The target, type VI secretion system amidase effector protein 4 from Massilia, had the sequence: MKIPFALLRKHFLDTDSVGRDELFHFIGRPELVPDPNFYNTCAIRLSLALLGAGLPNPGVWPIKGGKYKGRAIETMQRKLSHWLVLQLGQPEKFTSGEDAEAKIGSRHGIVSFFSIYGDNNPQGHIAIVSVDRWGRYLRCGNEIDGTATGCYWSSREVWFWELH

The starting design, an 82-residue minibinder, had the sequence: NSLSEESKRFARLLEAVEKGNASPEEIKELIEMIIKNGQFPDYLQEQYGKKNPKAFRKFFKALQKGASEEELQREFKKLVLQ

Computed backbone of the complex, before any changes:
């Protein structure tokens, strides 16, 4: 299956334009806004974009309101990444963020970073990437505004699916 | 709906650190939660890391490199008590 990048991007709720409050209201889960267990929203945002692009439900976590009410998504970066293997096939894989950045270059697609807070921590980051928007935001974010989470490009396991 | 028991425990322990009331054992438990739960680092970034990105990076670099418990507790306190 091939997903046009522009279609995926059209449905991607960018962190810069749709904050956590608005996101959780959009999916009918406003009670999760203060919940420390839902501060990473990256897999939710990509799941919603995949639904908007016409793909099947990426997971089993139910949407309770808004445009996608009655659909289900995946909230975990690792599980969503494995689901994408089933939908898009094998990604290009990299063992460092630096190598991934150099070889991905200006290409567009989906990028997934594993273990962004250390090898023993299961949290990752998954997003769309392009040179004009996401490449800059996915680099060590403290270089942009000093407030980013872990250094995503320092991850030791990076997956990439190119989309056109 | 109320927060999960894990979320409540995390918040209570974190408040104890903020107030200077956490024992070393409580700080150890909190750091173990942060290591195992991927969402808590994102919460810490929003609550403390935006105001002190240097302290945030230093703590998480120490975690990534497997620093001693003593160093982790020292760096965690610097992040929270800023």
């Amino acid at each position: 299956m091939k997903i046009p990048f522009a279609l995926l991007r059209k449905h991607f709720l960018d962190t810069d334009s749709v904050g956590r409050d608005e996101l959780f209201h959009f999916i009918g889960r406003p009670e999760l806004v203060p919940d420390p267990n839902f501060y990473n929203t990256c897999a939710i945002r990509l799941s919603l974009a995949l639904l908007g692009a016409g793909l099947p439900n990426p997971g089993v976590w139910p949407i309770k309101g808004g445009k996608y009410k009655g659909r289900a998504i995946e909230t975990m970066q690792r599980k969503l990444s494995h689901w994408l293997v089933l939908q898009l096939g094998q990604p290009e894989k990299f063992t460092s963020g630096e190598d991934a950045e150099a070889k991905i270059g200006s290409r567009h697609g989906i990028v997934s970073f594993f273990s962004i807070y250390g090898d023993n921590n299961p949290q990752g980051h998954i997003a769309i990437v392009s040179v004009d928007r996401w490449g800059r935001y996915l680099r060590c974010g403290n270089e942009i505004d000093g407030t980013a989470t872990g250094c995503y490009w320092s991850s030791r396991e990076v997956w990439f699916w190119e989309l056109h | 709906n109320s927060l999960s028991e894990e979320s409540k425990r995390f918040a209570r322990l974190l408040e104890a650190v903020e107030k200077g009331n956490a024992s070393p054992e409580e700080i150890k438990e909190l750091i173990e939660m942060i290591i195992k739960n991927g969402q808590f680092p994102d919460y810490l970034q929003e609550q403390y890391g935006k105001k002190n990105p240097k302290a945030f990076r230093k703590f998480f670099k120490a975690l990534q490199k497997g620093a001693s418990e003593e160093e982790l507790q020292r760096e965690f306190k610097k992040l929270v008590l800023q």

The site consisted of target loops, chiefly D35–N40, Y117 and N120–Q123, together with residues from I144 to T149. The binder's first helix lay against target P36, its second reached N121, its third ran along N37–N40 and Y117, and its fourth also touched Y117. All structures and outcomes were computed rather than measured, so every verdict on binding is a prediction drawn from a modeled interface. Each variant was compared with the reference, the best design up to that point.

The first variant combined E6L and R57Y and was predicted to be deleterious. Binder E6 had grazed target N37, whereas leucine made no lasting contact, and neighboring S7 lost its hydrogen bond to that asparagine. Neither residue at position 57 engaged the target steadily. The polar edge of helix 1 may have suffered.

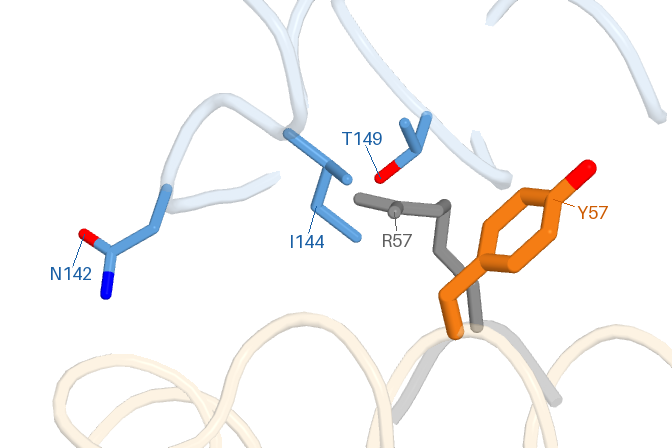
R57Y near target N142, I144 and T149, with the old side chain gray, the new one orange and target residues blue. Dashes in these pictures mark polar contacts in a single prediction; only those that persist from model to model count as bonds in the text.

With Y43I and Q45Y, predicted affinity fell sharply. In helix 3, Y43 had rested on target P36 and Y39, and Q45 on target A148. The variant could not be placed reliably, although a short, branched isoleucine would plausibly cover less of those two rings than tyrosine had.

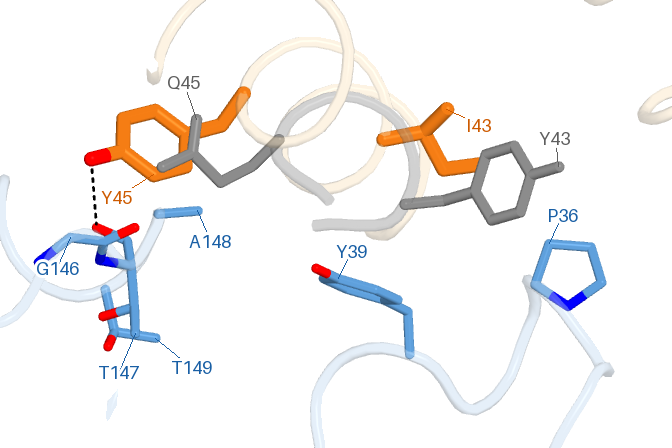
Q45Y and Y43I with target P36, Y39 and G146–T149.

A variant carrying E6P, F40L and Y43F was inferior by the score, and its binding mode was uncertain. Binder F40 had packed against target P36 and N37, alongside Y43. The changes removed one aromatic ring, stripped the hydroxyl from another and put a proline in helix 1, and any of these could have been responsible.

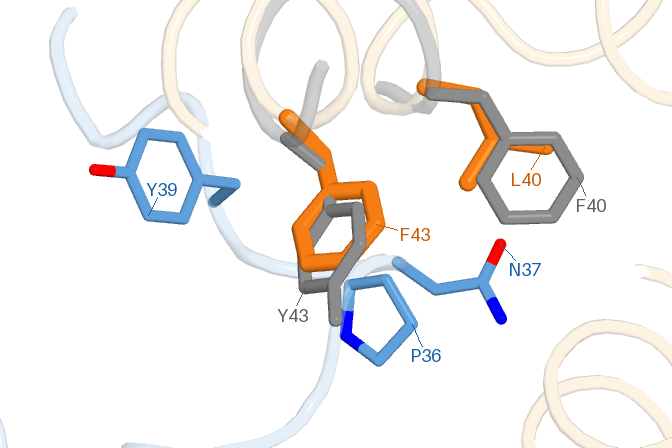
F40L and Y43F with target P36, N37 and Y39.

K36W, G38F and F40L together were predicted to be strongly deleterious. Binder K36 and G38 had only brushed the target loop around N121 and P122. No dependable pose emerged, but large rings may have crowded that loop while F40 was again missing from target P36.

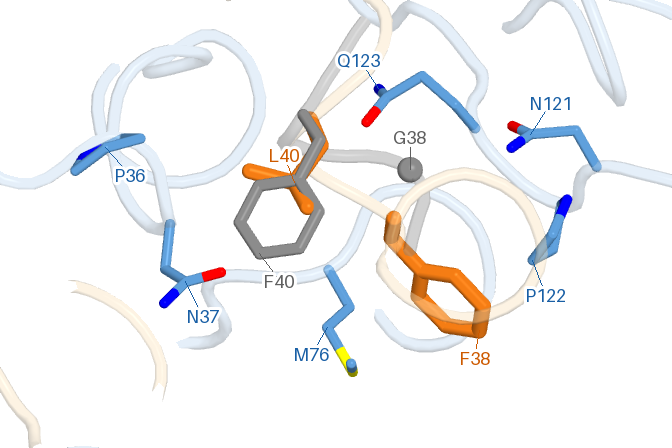
G38F and F40L with target P36, N37, M76 and N121–Q123.

The combination of F40T, P41H and K50V was far inferior by the score. Binder P41 had lain against target Y117, and K50 had no stable partner. The new contacts could not be established, though a third loss involving F40 suggested that its ring mattered.

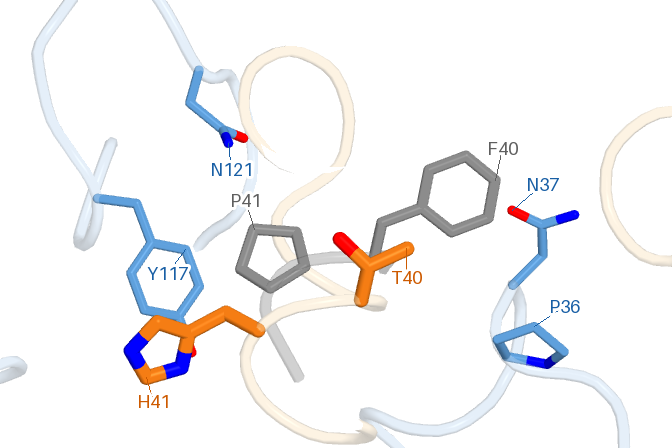
P41H and F40T with target P36, N37, Y117 and N121.

Predicted affinity fell with S7A and F56N. Binder S7 had hydrogen-bonded to target D35 and N37 while touching P36, and F56 in helix 4 had packed on target Y117. Alanine lacks the hydroxyl and asparagine the ring, but with the pose unresolved the two costs could not be separated.

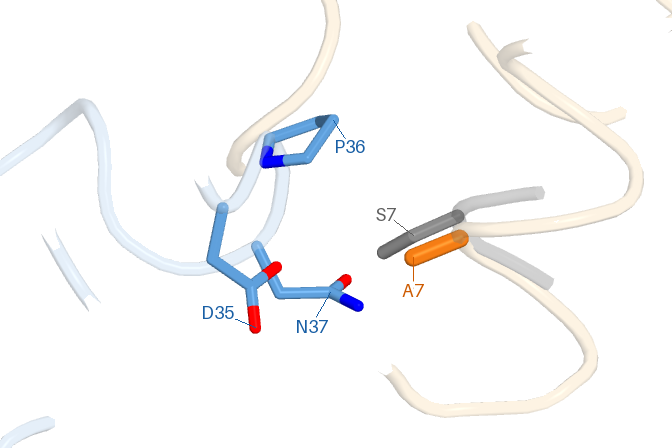
S7A with target D35, P36 and N37.

Pairing S7Q with D42Y caused a large drop in predicted affinity. Binder D42 had hydrogen-bonded to target N40 and Y117, so both changes enlarged a small polar residue with close partners. Crowding was a reasonable inference, although the variant had no trustworthy placement.

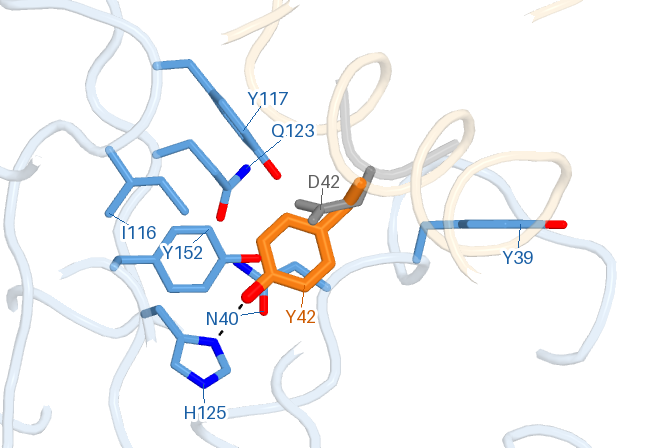
D42Y with target Y39, N40, I116, Y117, Q123, H125 and Y152.

I35K and Q39N were predicted to be beneficial. Binder Q39 had hydrogen-bonded to the backbone of target Y39 and N40, while the shorter asparagine bonded to the backbone of target N37 and to Q123. At the end of helix 2, position 35 gave up a backbone bond to target N121 for glancing contact with N120 and P122. Lysine may have suited this polar rim better than isoleucine, but neither change was tested alone. Both entered the reference.

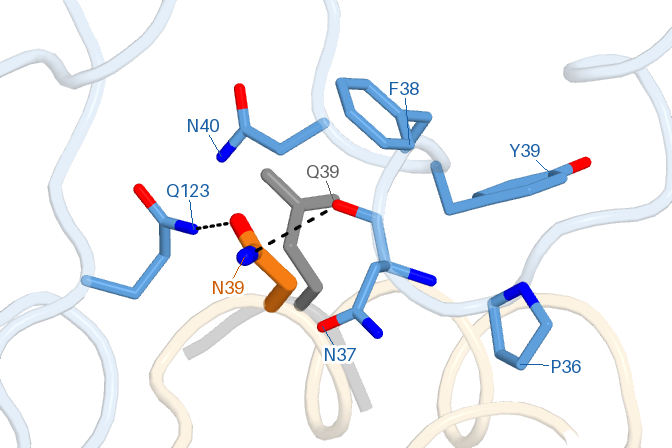
Q39N with target P36–N40 and Q123.

S7R with P41M proved far inferior by the score. Long, flexible side chains replaced compact ones that had sat against target D35–N37 and Y117. No reliable pose was found, and any attraction between arginine and target D35 apparently failed to compensate.

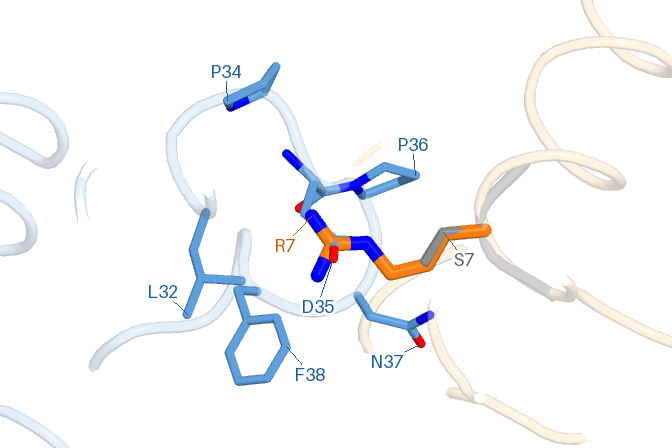
S7R, with the variant laid onto the earlier design's pose, beside target L32 and P34–F38.

Predicted affinity rose with A11L and F60M, and both were carried forward. Binder A11 had made no steady contact, but leucine reached target P36, adding nonpolar cover to the proline ring. Methionine preserved the packing of F60 on target Y117. Binder N39 also gained bonds to the backbone of target Y39 and N40 while losing the one to Q123. The leucine contact offered a likely, though unisolated, explanation.

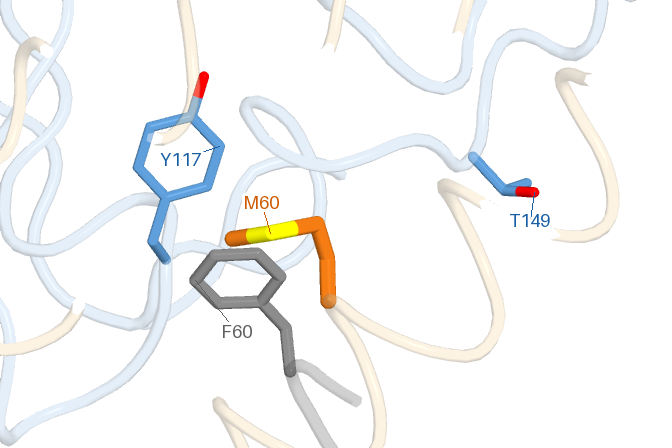
F60M with target Y117 and T149.

S7D, I34M and F56L were predicted to be highly deleterious. Aspartate still touched target P36 but made neither of serine's hydrogen bonds, perhaps because target D35 repelled it. The binder shifted, pulling F10 and L11 off P36, and new contacts elsewhere did not make up for this. M34 kept the backbone bond to target N121, and position 56 had no steady contact before or after.

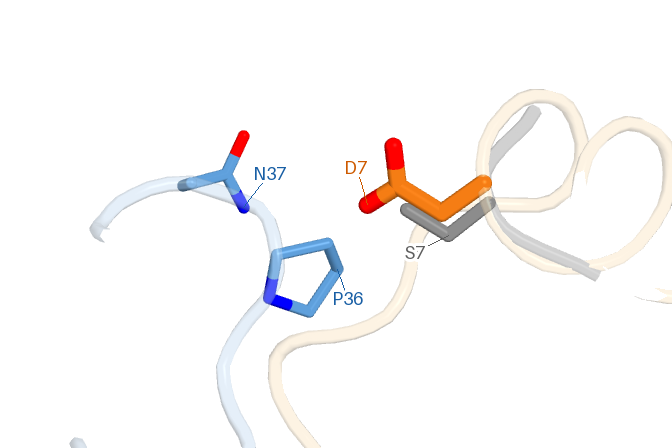
S7D, with the old binder laid onto the new pose, beside target P36 and N37.

The variant with E6A and P41W was inferior by the score. As with E6L, position 6 lost touch with target N37, and binder S7 lost its bond to it. Tryptophan still packed on target Y117, but binder D42 no longer did, suggesting that the large ring disturbed its neighbor.

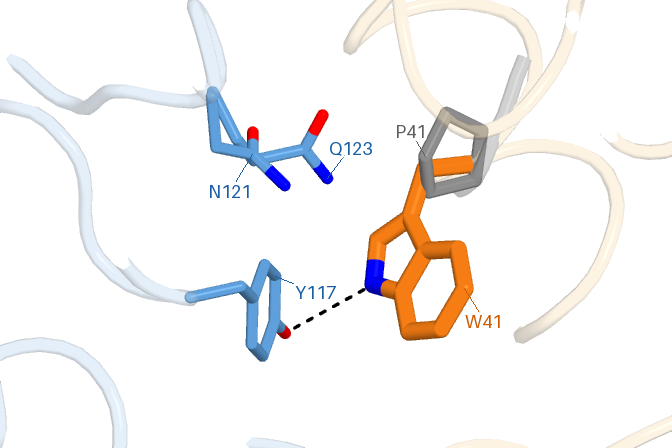
P41W with target Y117, N121 and Q123.

S2D, L3F and M60D lowered predicted affinity. Near the binder's N terminus, position 2 remained unengaged, and phenylalanine added target P34 to leucine's contact with D35. Aspartate at position 60, however, scarcely reached target Y117. A short, charged group was probably a poor substitute for methionine against that aromatic ring.

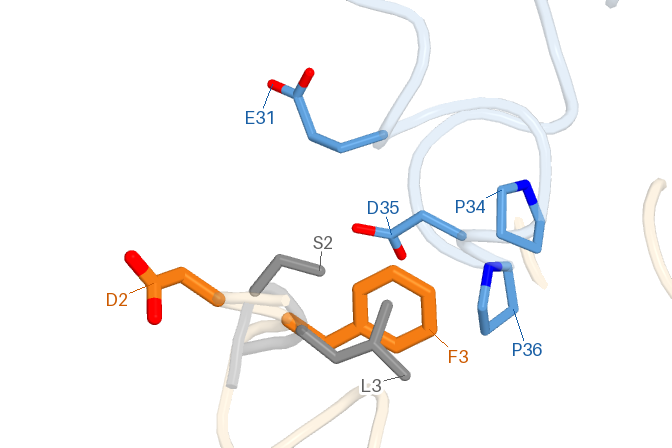
L3F and S2D with target E31 and P34–P36.

Predicted affinity fell steeply under F10L, I34S and P41G. Leucine stayed on target P36, but S34 lost the backbone bond to target N121, and glycine barely met Y117. Despite some new packing by binder N37 and N39, contacts made by S7 and F40 and one N39 hydrogen bond disappeared. Shrinking three side chains together seemed to loosen the fit.

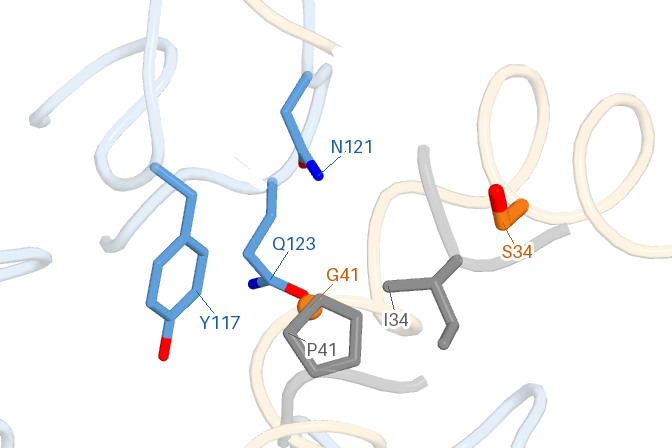
P41G and I34S with target Y117, N121 and Q123.

N37H and K50L were predicted to be deleterious. The binder's N37, in the loop before helix 3, had hydrogen-bonded to the target's N37. Histidine gave this up and bonded through the backbone to target N121, while L50 merely grazed target G141. The lost pairing of two amides may have been worth more than either new contact.

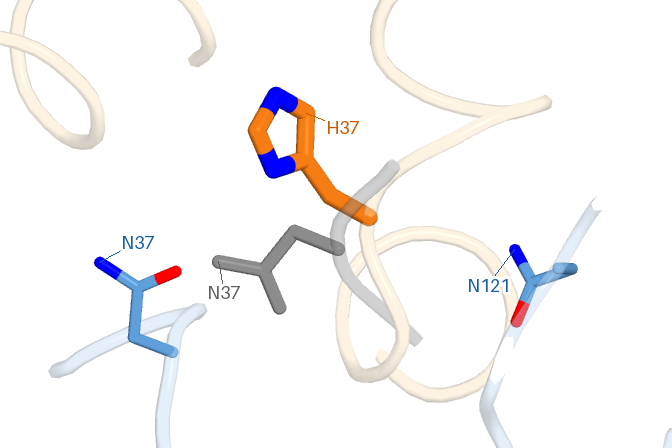
Binder change N37H with target N37 and N121.

The variant bearing P41T, D42Q and Q64G was superior by the score and became the reference. Threonine kept proline's packing on target Y117 and added a hydrogen bond to N121. Q42 stayed against target Y39 and N40 but traded aspartate's bonds to N40 and Y117 for side-chain and backbone bonds to Q123. G64 exchanged packing on target Y117 and G118 for a backbone bond to N120. All three thus formed polar links to one loop, which plausibly explained their joint gain.

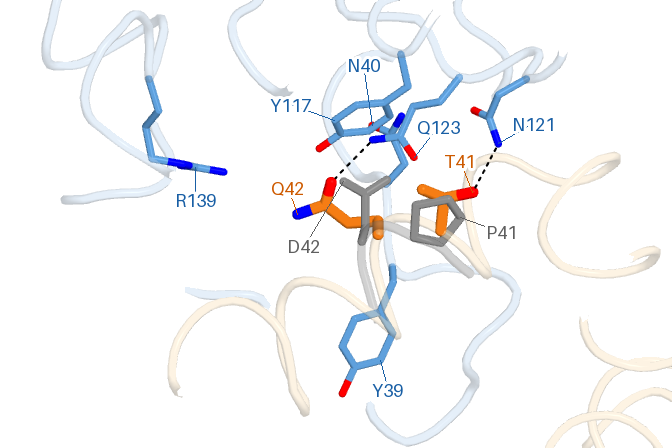
D42Q and P41T with target Y39, N40, Y117, N121, Q123 and R139.

This was the best design overall, carrying A11L, I35K, Q39N, P41T, D42Q, F60M and Q64G. Its interface was modeled with confidence, and its predicted affinity was far above that of the start.

Its sequence was: NSLSEESKRFLRLLEAVEKGNASPEEIKELIEMIKKNGNFTQYLQEQYGKKNPKAFRKFMKALGKGASEEELQREFKKLVLQ

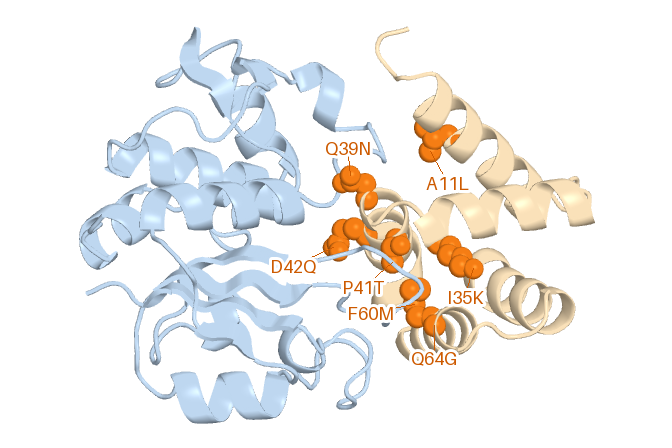
The whole final complex, with the target pale blue, the binder pale orange and side chains that differ from the start as orange spheres.

Because changes always came in groups, the preferences at single positions remained inferences. The predictions favored a nonpolar cradle for target P36, formed by binder F10, L11, F40 and Y43, with aromatic rings retained at 40 and 43. Around it they favored polar partners: a small serine at 7 for target D35, E6 and binder N37 for target N37, and asparagine at 39 for the backbone of target N37, Y39 and N40.

Across the site, the predictions favored covering target Y117 with binder T41, F56 and M60, and hydrogen-bonding to target N120–Q123 through T41, Q42 and the backbone at 34 and 64. Binder R57 also formed a salt bridge with target D145 in the best design. They disfavored variants that replaced S7 or F40, placed bulky residues at 38 or 41, reduced 41 to glycine, or introduced tyrosine at 42 or aspartate at 60.